The target is a variant of human neutrophil activating peptide 2, a small chemokine that attracts neutrophils.

Its sequence is: DSDLYAELRCLCIKTTSGIHPKNIQSLEVIGKGTHCNQVEVIATLKDGRKICLDPDAPRIKKIVQKKLAGDESAD

The binder is a nanobody, which starts as: QVQLVESGGGLVQPGGSLRLSCAASGFTFSSSLMAWFRQAPGKEREGVSWLDADGSTATYVDSVKDRFTISRHNANNTVYLQMNMLKPEDTAIYYCAAEDSDYGNKEESQFAYWGQGTQVTVSS

Computed backbone of the complex, before any changes:
């Protein structure tokens, strides 16, 4: 309820953990910044849609680590 | 085939209230994240409020928090925006928008379906 803080422009209203890694085309991990005081993980699916994932869920951490470790090609 | 039709706009005095409605057809409304956007004259369109498919998670741009309430009635394929304590700065065309999914992403580019908008004018 404080007007002291600037408006936050987080990209995600909610997150899900129910995604299979093979459906993910790419991942973006967005650190905290002036736009959002939370870490956000955005998965781009193979159909082009972007889904928000919970950065604190152990399964999502594993998926992020696997995708980043295995991604040897350009975007 | 997809239609989003806004209604309920009009001229209101500062401090007044309006309730916008958006009737949806041609897609699976109950599985879609719904949002309201607005565009004031000479400004870029901005997000106002977002509501997930089951209506359990609502968020708002800071400038309308505690004054605006988004809600939905999935049996009637309708999303609403209750606007209280209206200010001249709220004057804009208000658009109803839908993703064709419930992915949680607020970005305007994720919204596939748009209404034509309803004018809200707050003026004495």
């Amino acid at each position: 309820d404080s007007d002291l803080y600037a408006e936050l422009r987080c990209l995600c209203i909610k997150t899900t953990s129910g995604i299979h890694p093979k459906n993910i085309q790419s991942l973006e991990v967005i650190g905290k910044g002036t736009h959002c005081n939370q870490v956000e993980v955005i998965a781009t699916l193979k159909d082009g849609r972007k889904i928000c994932l919970d950065p604190d869920a152990p399964r999502i951490k594993k998926i992020v680590q696997k995708k980043l470790a295995g991604d040897e090609s350009a975007d | 085939q997809v239609q989003l039709v806004e209604s309920g706009g009009g001229l209101v005095q500062p401090g007044g209230s309006l309730r916008l409605s958006c009737a949806a057809s041609g897609f699976t409304f109950s599985s879609s994240l719904m949002a309201w956007f607005r565009q004031a004259p000479g400004k870029e369109r901005e997000g106002v409020s977002w509501l997930d498919a089951d209506g359990s998670t609502a968020t708002y741009v800071d400038s309308v928090k505690d004054r605006f309430t988004i809600s939905r009635h999935n049996a009637n394929n309708t999303v609403y925006l209750q606007m209280n304590m209206l200010k001249p700065e709220d004057t804009a065309i208000y658009y109803c928008a839908a993703e064709d999914s419930d992915y949680g992403n607020k970005e305007e580019s994720q919204f596939a379906y748009w209404g034509q908008g309803t004018q809200v004018t707050v003026s004495s």

The site of interest on the target combines loop residues Glu7 and Arg9 through Lys14 with strand residues Ile42, Leu45 and Arg49 through Cys52. Numbering runs sequentially along each chain, without an antibody scheme. All structures and binding effects here are model predictions, so experiments might show something different.

Every edit is made in the nanobody, on the best design so far, called the parent. The first parent is the starting sequence, which the model cannot place on the target with confidence.

Is changing aspartate 100 to tyrosine in CDR3, where no contacts can yet be assigned, harmful or helpful? Harmful, the prediction suggests. Trading a negative charge for an aromatic ring leaves the placement uncertain, so no contact explains the loss.

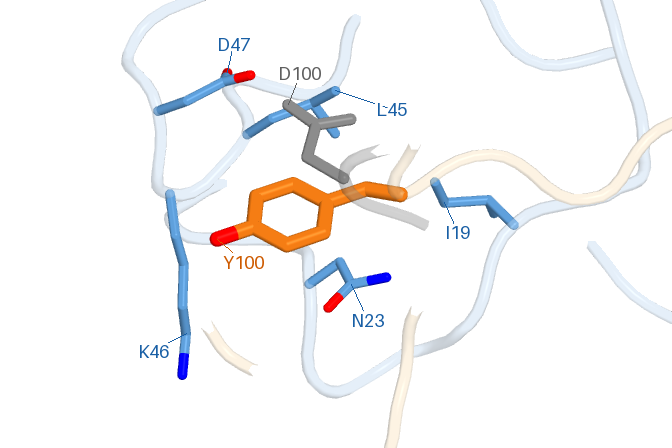
Aspartate 100 to tyrosine near the target's Leu45, Lys46 and Asp47, with the old binder laid onto the new pose; in close-ups the old side chain is gray, the new one orange and target residues blue. In every panel, a dashed line is a polar contact in that particular model; the discussion ignores those that don't recur across predictions.

Say we change aspartate 52 to serine in CDR2 and aspartate 102 to serine in CDR3, neither with a known partner. Gain, loss, or no real change in binding? A predicted loss. The nanobody still finds no reliable position. Shedding negative charge may be unwelcome at a site rich in lysine and arginine.

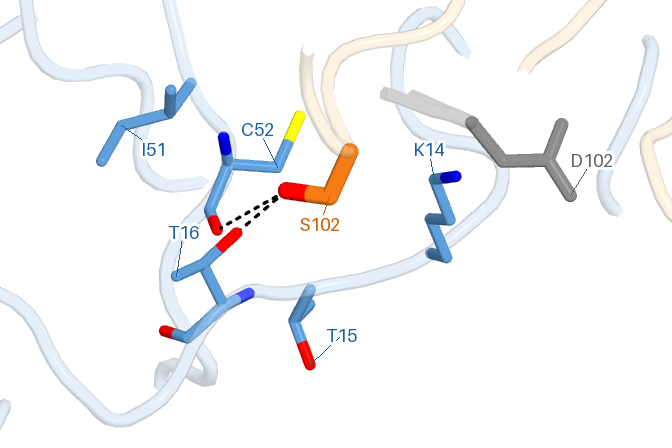
Aspartate 102 to serine near the target's Lys14, Thr15 and Thr16, with the old binder laid onto the new pose.

What does changing tyrosine 103 to asparagine and lysine 106 to tyrosine, both in the still unplaced CDR3, do to the strength of the complex? It weakens it, in the model. Moving the aromatic ring along the loop produces no trustworthy arrangement, and the two effects cannot be separated.

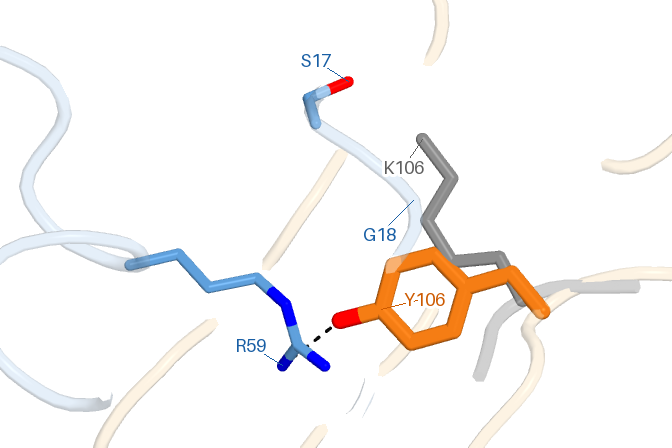
Lysine 106 to tyrosine near the target's Ser17, Gly18 and Arg59, with the old binder laid onto the new pose.

Is changing aspartate 102 to glutamate and lysine 106 to arginine, again without established contacts, harmful or helpful? Harmful, by prediction. Both charges survive on larger side chains, but the binding position remains unresolved and offers no explanation.

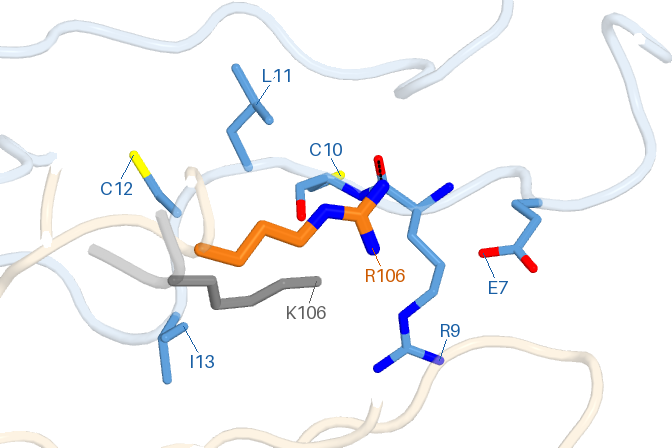
Lysine 106 to arginine, with the target's Glu7 and Arg9 through Ile13.

Suppose we change serine 101 to lysine, another CDR3 position with no assigned partner. Gain, loss, or no real change? A predicted gain, and this design becomes the parent. The nanobody now takes a definite position, yet Lys101 holds no lasting contact with the target. Its effect may be indirect, perhaps through the shape of the loop.

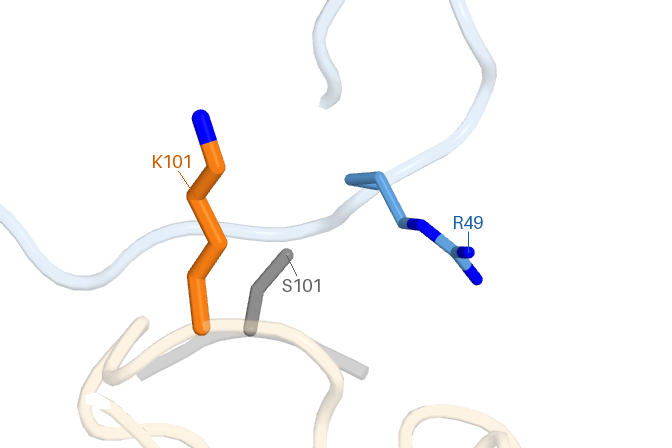
Serine 101 to lysine, with the target's Arg49.

The binder's Trp50 in CDR2 rests against the target's Ile13, while Tyr103 lies against Arg49 and Ile51 and forms a backbone hydrogen bond with Cys52. What does changing tryptophan 50 to leucine and tyrosine 103 to histidine do to the complex? It greatly weakens the predicted binding, and the placement becomes unreliable. Both replacements offer less nonpolar surface, a plausible cause, though either edit could dominate.

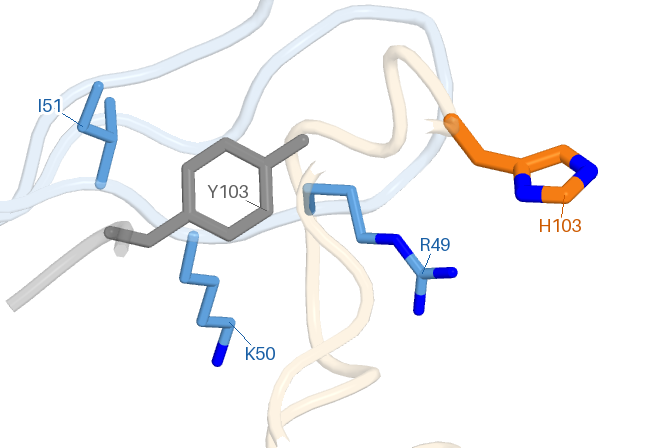
Tyrosine 103 to histidine near the target's Arg49, Lys50 and Ile51, with the variant laid onto the parent's pose.

Is changing aspartate 102 to asparagine, at a residue that forms a salt bridge with the target's Lys14, harmful or helpful? Harmful, the model says, and it can no longer dock the nanobody convincingly. Asparagine is nearly the same size but neutral, so this lone edit suggests that the charge matters. The earlier glutamate kept the charge, but came with another edit and before any placement was established.

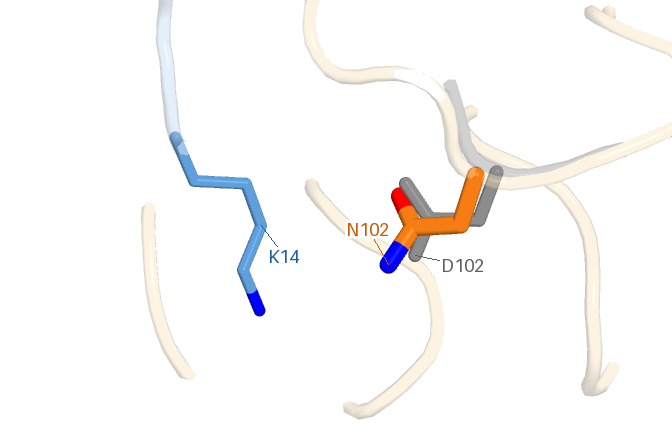
Aspartate 102 to asparagine, with the target's Lys14.

Say we change threonine 57 to valine in CDR2, where it leans on the target's Ile13, and asparagine 105 to tyrosine in CDR3, where it grazes Leu11, Ile42, Lys50 and Cys52. Gain, loss, or no real change? A computed gain, and both edits carry forward. Val57 only brushes Ile13, while Tyr105 settles against all the residues the asparagine grazed. A broad ring should suit this largely nonpolar patch, although the valine may share the credit.

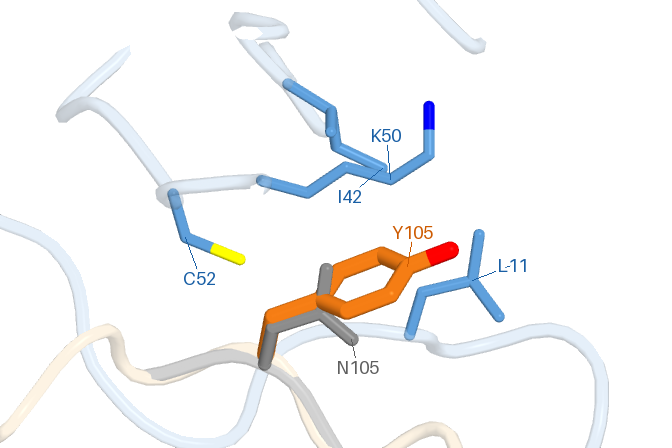
Asparagine 105 to tyrosine, with the target's Leu11, Ile42, Lys50 and Cys52.

The target's Ile13 also touches the binder's Thr59 in CDR2 and shares a backbone hydrogen bond with Gly104 in CDR3. What does changing threonine 59 to serine and glycine 104 to leucine do to the complex? It weakens it sharply in the prediction, leaving no dependable arrangement. Leucine may crowd the closely paired backbones, while serine gives up a methyl group that could help cover Ile13.

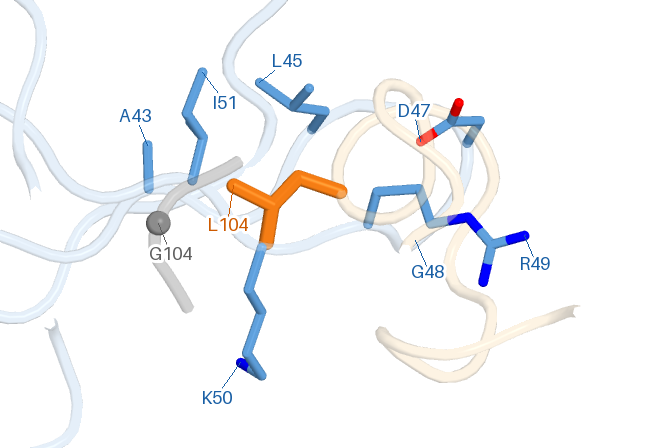
Glycine 104 to leucine near the target's Leu45, Arg49, Lys50 and Ile51, with the variant laid onto the parent's pose.

Is changing aspartate 52 to tyrosine and aspartate 102 to glutamine, when both form salt bridges with the target's Lys14, harmful or helpful? Harmful, as modelled. Tyr52 lies against Ile13 and Lys14, and Gln102 just reaches Thr16. Elsewhere, the binder's Glu99 gains a salt bridge with Arg49, Lys101 rests on that arginine, and Tyr103 makes a backbone hydrogen bond to Thr16. These additions apparently cannot repay the loss of the acidic partners of Lys14.

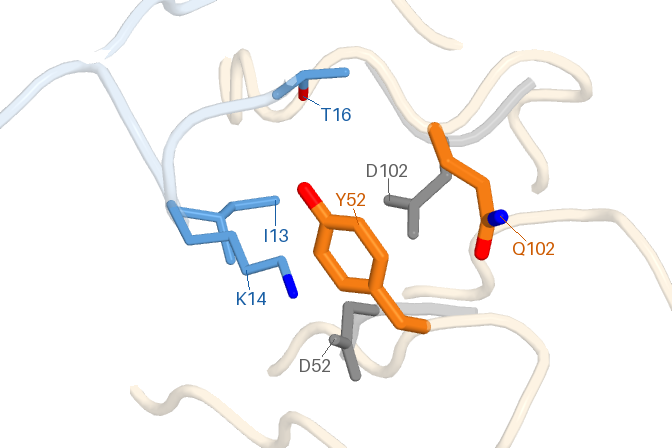
Aspartate 52 to tyrosine and aspartate 102 to glutamine, with the target's Ile13, Lys14 and Thr16.

The binder's Lys106 lies across the target's Leu11 and Ile13, hydrogen bonds to the backbone of Cys10, and pairs backbone to backbone with Leu11. Suppose we change lysine 106 to serine. Gain, loss, or no real change? A large predicted loss, with no credible placement left. Serine is probably too short both to cover the nonpolar residues and to reach Cys10. Size alone may not suffice, since tyrosine and arginine brought no gain in earlier paired edits.

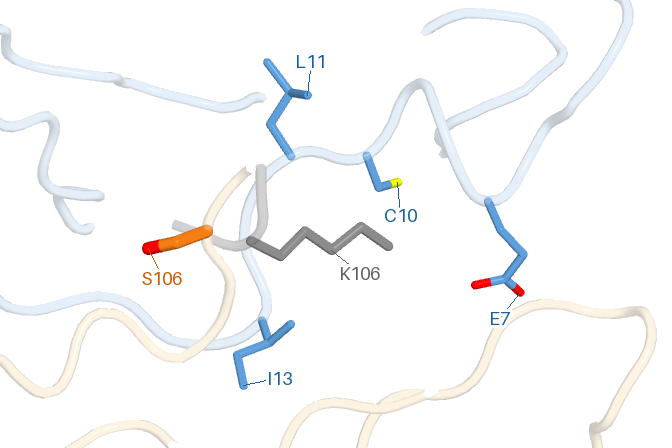
Lysine 106 to serine near the target's Cys10, Leu11 and Ile13, with the variant laid onto the parent's pose.

In CDR3, Glu99 has no consistent partner, while Gln110 touches the target's Lys50 and hydrogen bonds to its backbone. What does changing glutamate 99 to aspartate and glutamine 110 to asparagine do to the complex? It strengthens it, by prediction, giving a new parent. Asp99 forms a salt bridge with Arg49. Asn110 keeps the Lys50 contacts and adds packing and a backbone hydrogen bond with Arg49.

Nearby, the binder's Tyr103 gains contact with Leu45 and Lys50, and Lys106 with Cys10, though Asp52 loses its salt bridge with Lys14 and Glu107 leaves Leu11. The shorter side chains may let the loop sit more snugly against the strand, but neither edit is tested alone.

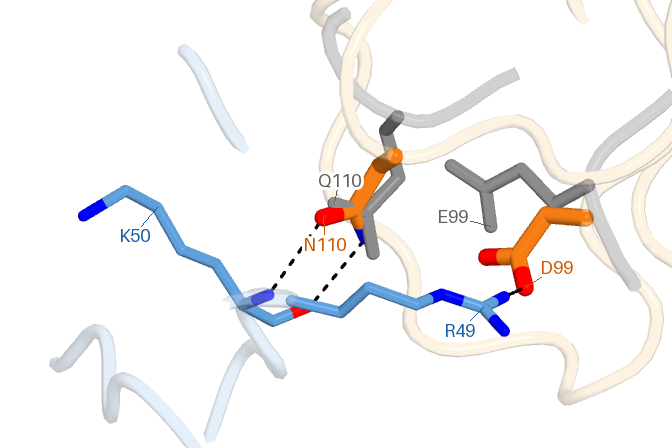
Glutamine 110 to asparagine and glutamate 99 to aspartate, with the target's Arg49 and Lys50.

Lys106 now lies along the target's Cys10, Leu11 and Ile13 with its hydrogen bonds intact, while its CDR3 neighbor Ser109 has no regular partner. Is changing lysine 106 to serine and serine 109 to glutamate harmful or helpful? Very harmful, in the model, and the docking turns uncertain. Losing this lysine was already costly on its own, so it is the likelier cause, and the glutamate offers no rescue.

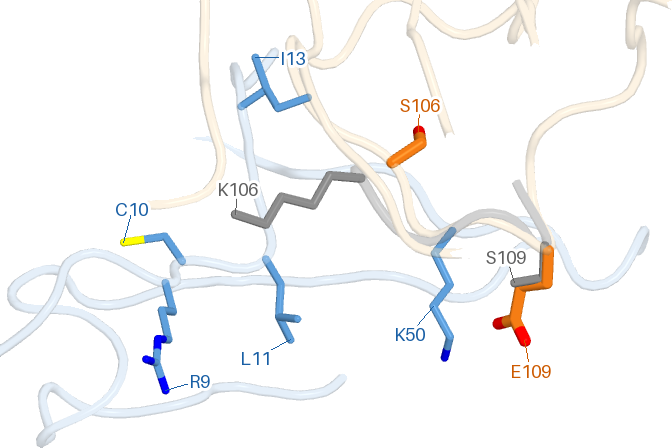
Lysine 106 to serine and serine 109 to glutamate near the target's Cys10, Leu11, Ile13 and Lys50, with the variant laid onto the parent's pose.

Say we change threonine 59 to serine, where it now only skims the target's Ile13, and asparagine 110 to arginine, where it holds Arg49 and Lys50. Gain, loss, or no real change? A steep predicted loss, and the nanobody has no assured position. A long, positive side chain seems ill suited to these positive neighbors. However, Ser59 appeared in an earlier large loss too and may contribute.

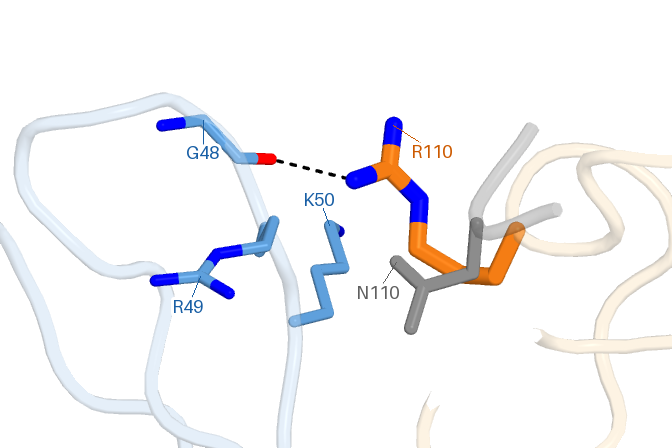
Asparagine 110 to arginine, with the target's Gly48, Arg49 and Lys50.

What does changing glycine 104 to aspartate and asparagine 110 to aspartate do to the complex, given that the first bonds to the backbone of the target's Ile13 and the second engages Arg49 and Lys50? It weakens the computed binding severely, and no clear placement survives. As with leucine, there may be no room for a side chain at 104. Asp110 looks complementary in charge, but lacks the amide that can donate a hydrogen bond to a backbone oxygen.

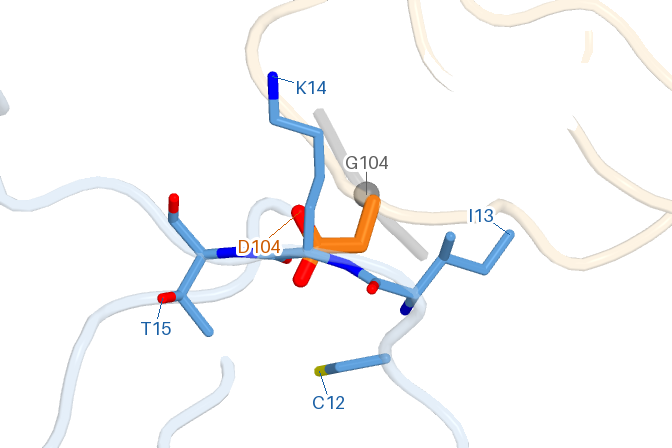
Glycine 104 to aspartate near the target's Cys12 through Thr15, with the variant laid onto the parent's pose.

Asp102 touches and forms a salt bridge with the target's Lys14, and Tyr105 covers Leu11, Ile42, Lys50 and Cys52. Is changing aspartate 102 to serine and tyrosine 105 to alanine harmful or helpful? Strongly harmful, the prediction indicates. Ser102 makes only glancing contact with Thr16, as Ala105 does with Leu11, Lys50 and Cys52.

The binder's Asp52 regains its salt bridge with Lys14, and Glu107 meets Lys50 and forms another. However, Val57 loses its packing against Ile13, Lys106 against Cys10, and Asn110 against Arg49. The added charge pairs seemingly cannot replace both the ring and Asp102.

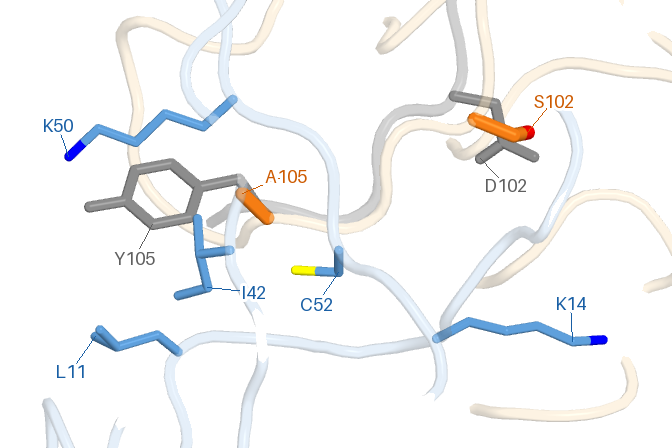
Tyrosine 105 to alanine and aspartate 102 to serine, with the target's Leu11, Lys14, Ile42, Lys50 and Cys52.

Suppose we change aspartate 99 to arginine and aspartate 100 to glutamate, both currently forming salt bridges with the target's Arg49. Gain, loss, or no real change? A heavy predicted loss, with the placement again in doubt. Arg99 would be expected to repel Arg49, and the longer Glu100 may reach it less neatly, though their shares are unknown.

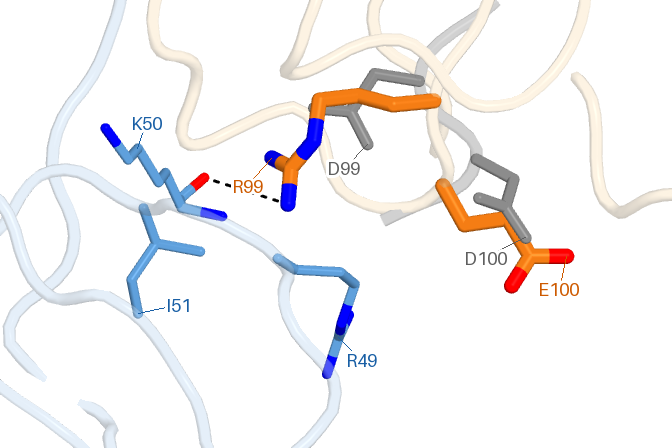
Aspartate 99 to arginine and aspartate 100 to glutamate, with the target's Arg49, Lys50 and Ile51.

The best design overall carries threonine 57 to valine, glutamate 99 to aspartate, serine 101 to lysine, asparagine 105 to tyrosine and glutamine 110 to asparagine. Its predicted binding is far better than that of the start, with moderate confidence in the interface.

Its sequence is: QVQLVESGGGLVQPGGSLRLSCAASGFTFSSSLMAWFRQAPGKEREGVSWLDADGSVATYVDSVKDRFTISRHNANNTVYLQMNMLKPEDTAIYYCAADDKDYGYKEESNFAYWGQGTQVTVSS

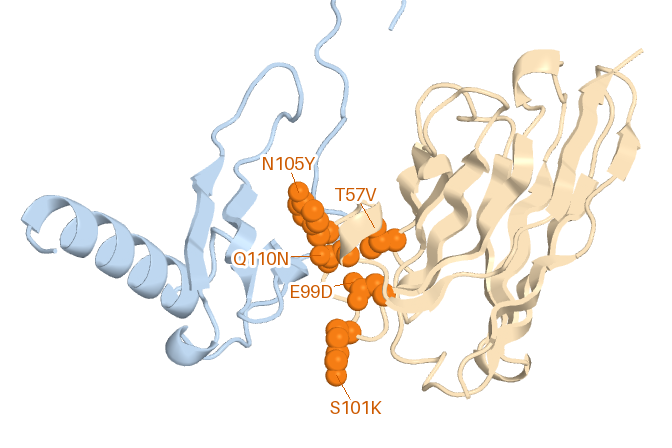
The whole final complex, with the target pale blue, the binder pale orange and side chains that differ from the start as orange spheres.

For this target, the predictions favor a CDR3 that pairs its backbone with the target's: Tyr103 with Cys52, Gly104 with Ile13, and Lys106 with Leu11. They favor aromatic rings at 103, against Leu45 and Arg49 through Ile51, and at 105, over Leu11, Ile42, Lys50 and Cys52. The binder's Leu33, Trp50 and Val57 add nonpolar cover for Ile13.

Around that core, the model prefers short acidic side chains at 99 and 100 for the target's Arg49 and at 102 for Lys14, which Asp52 also touches. It favors a small neutral amide at 110, a long lysine at 106, and Lys101 for reasons the contacts leave unexplained. The binder's framework Asp62 sits near the like-charged Glu7 of the target, a possible but untested weakness.

The predictions argue most directly against neutralizing Asp102 or shortening Lys106. Paired edits also caution against shrinking the aromatic residues, adding a side chain at 104, trimming Thr59, and placing arginine at 99 or either charge at 110.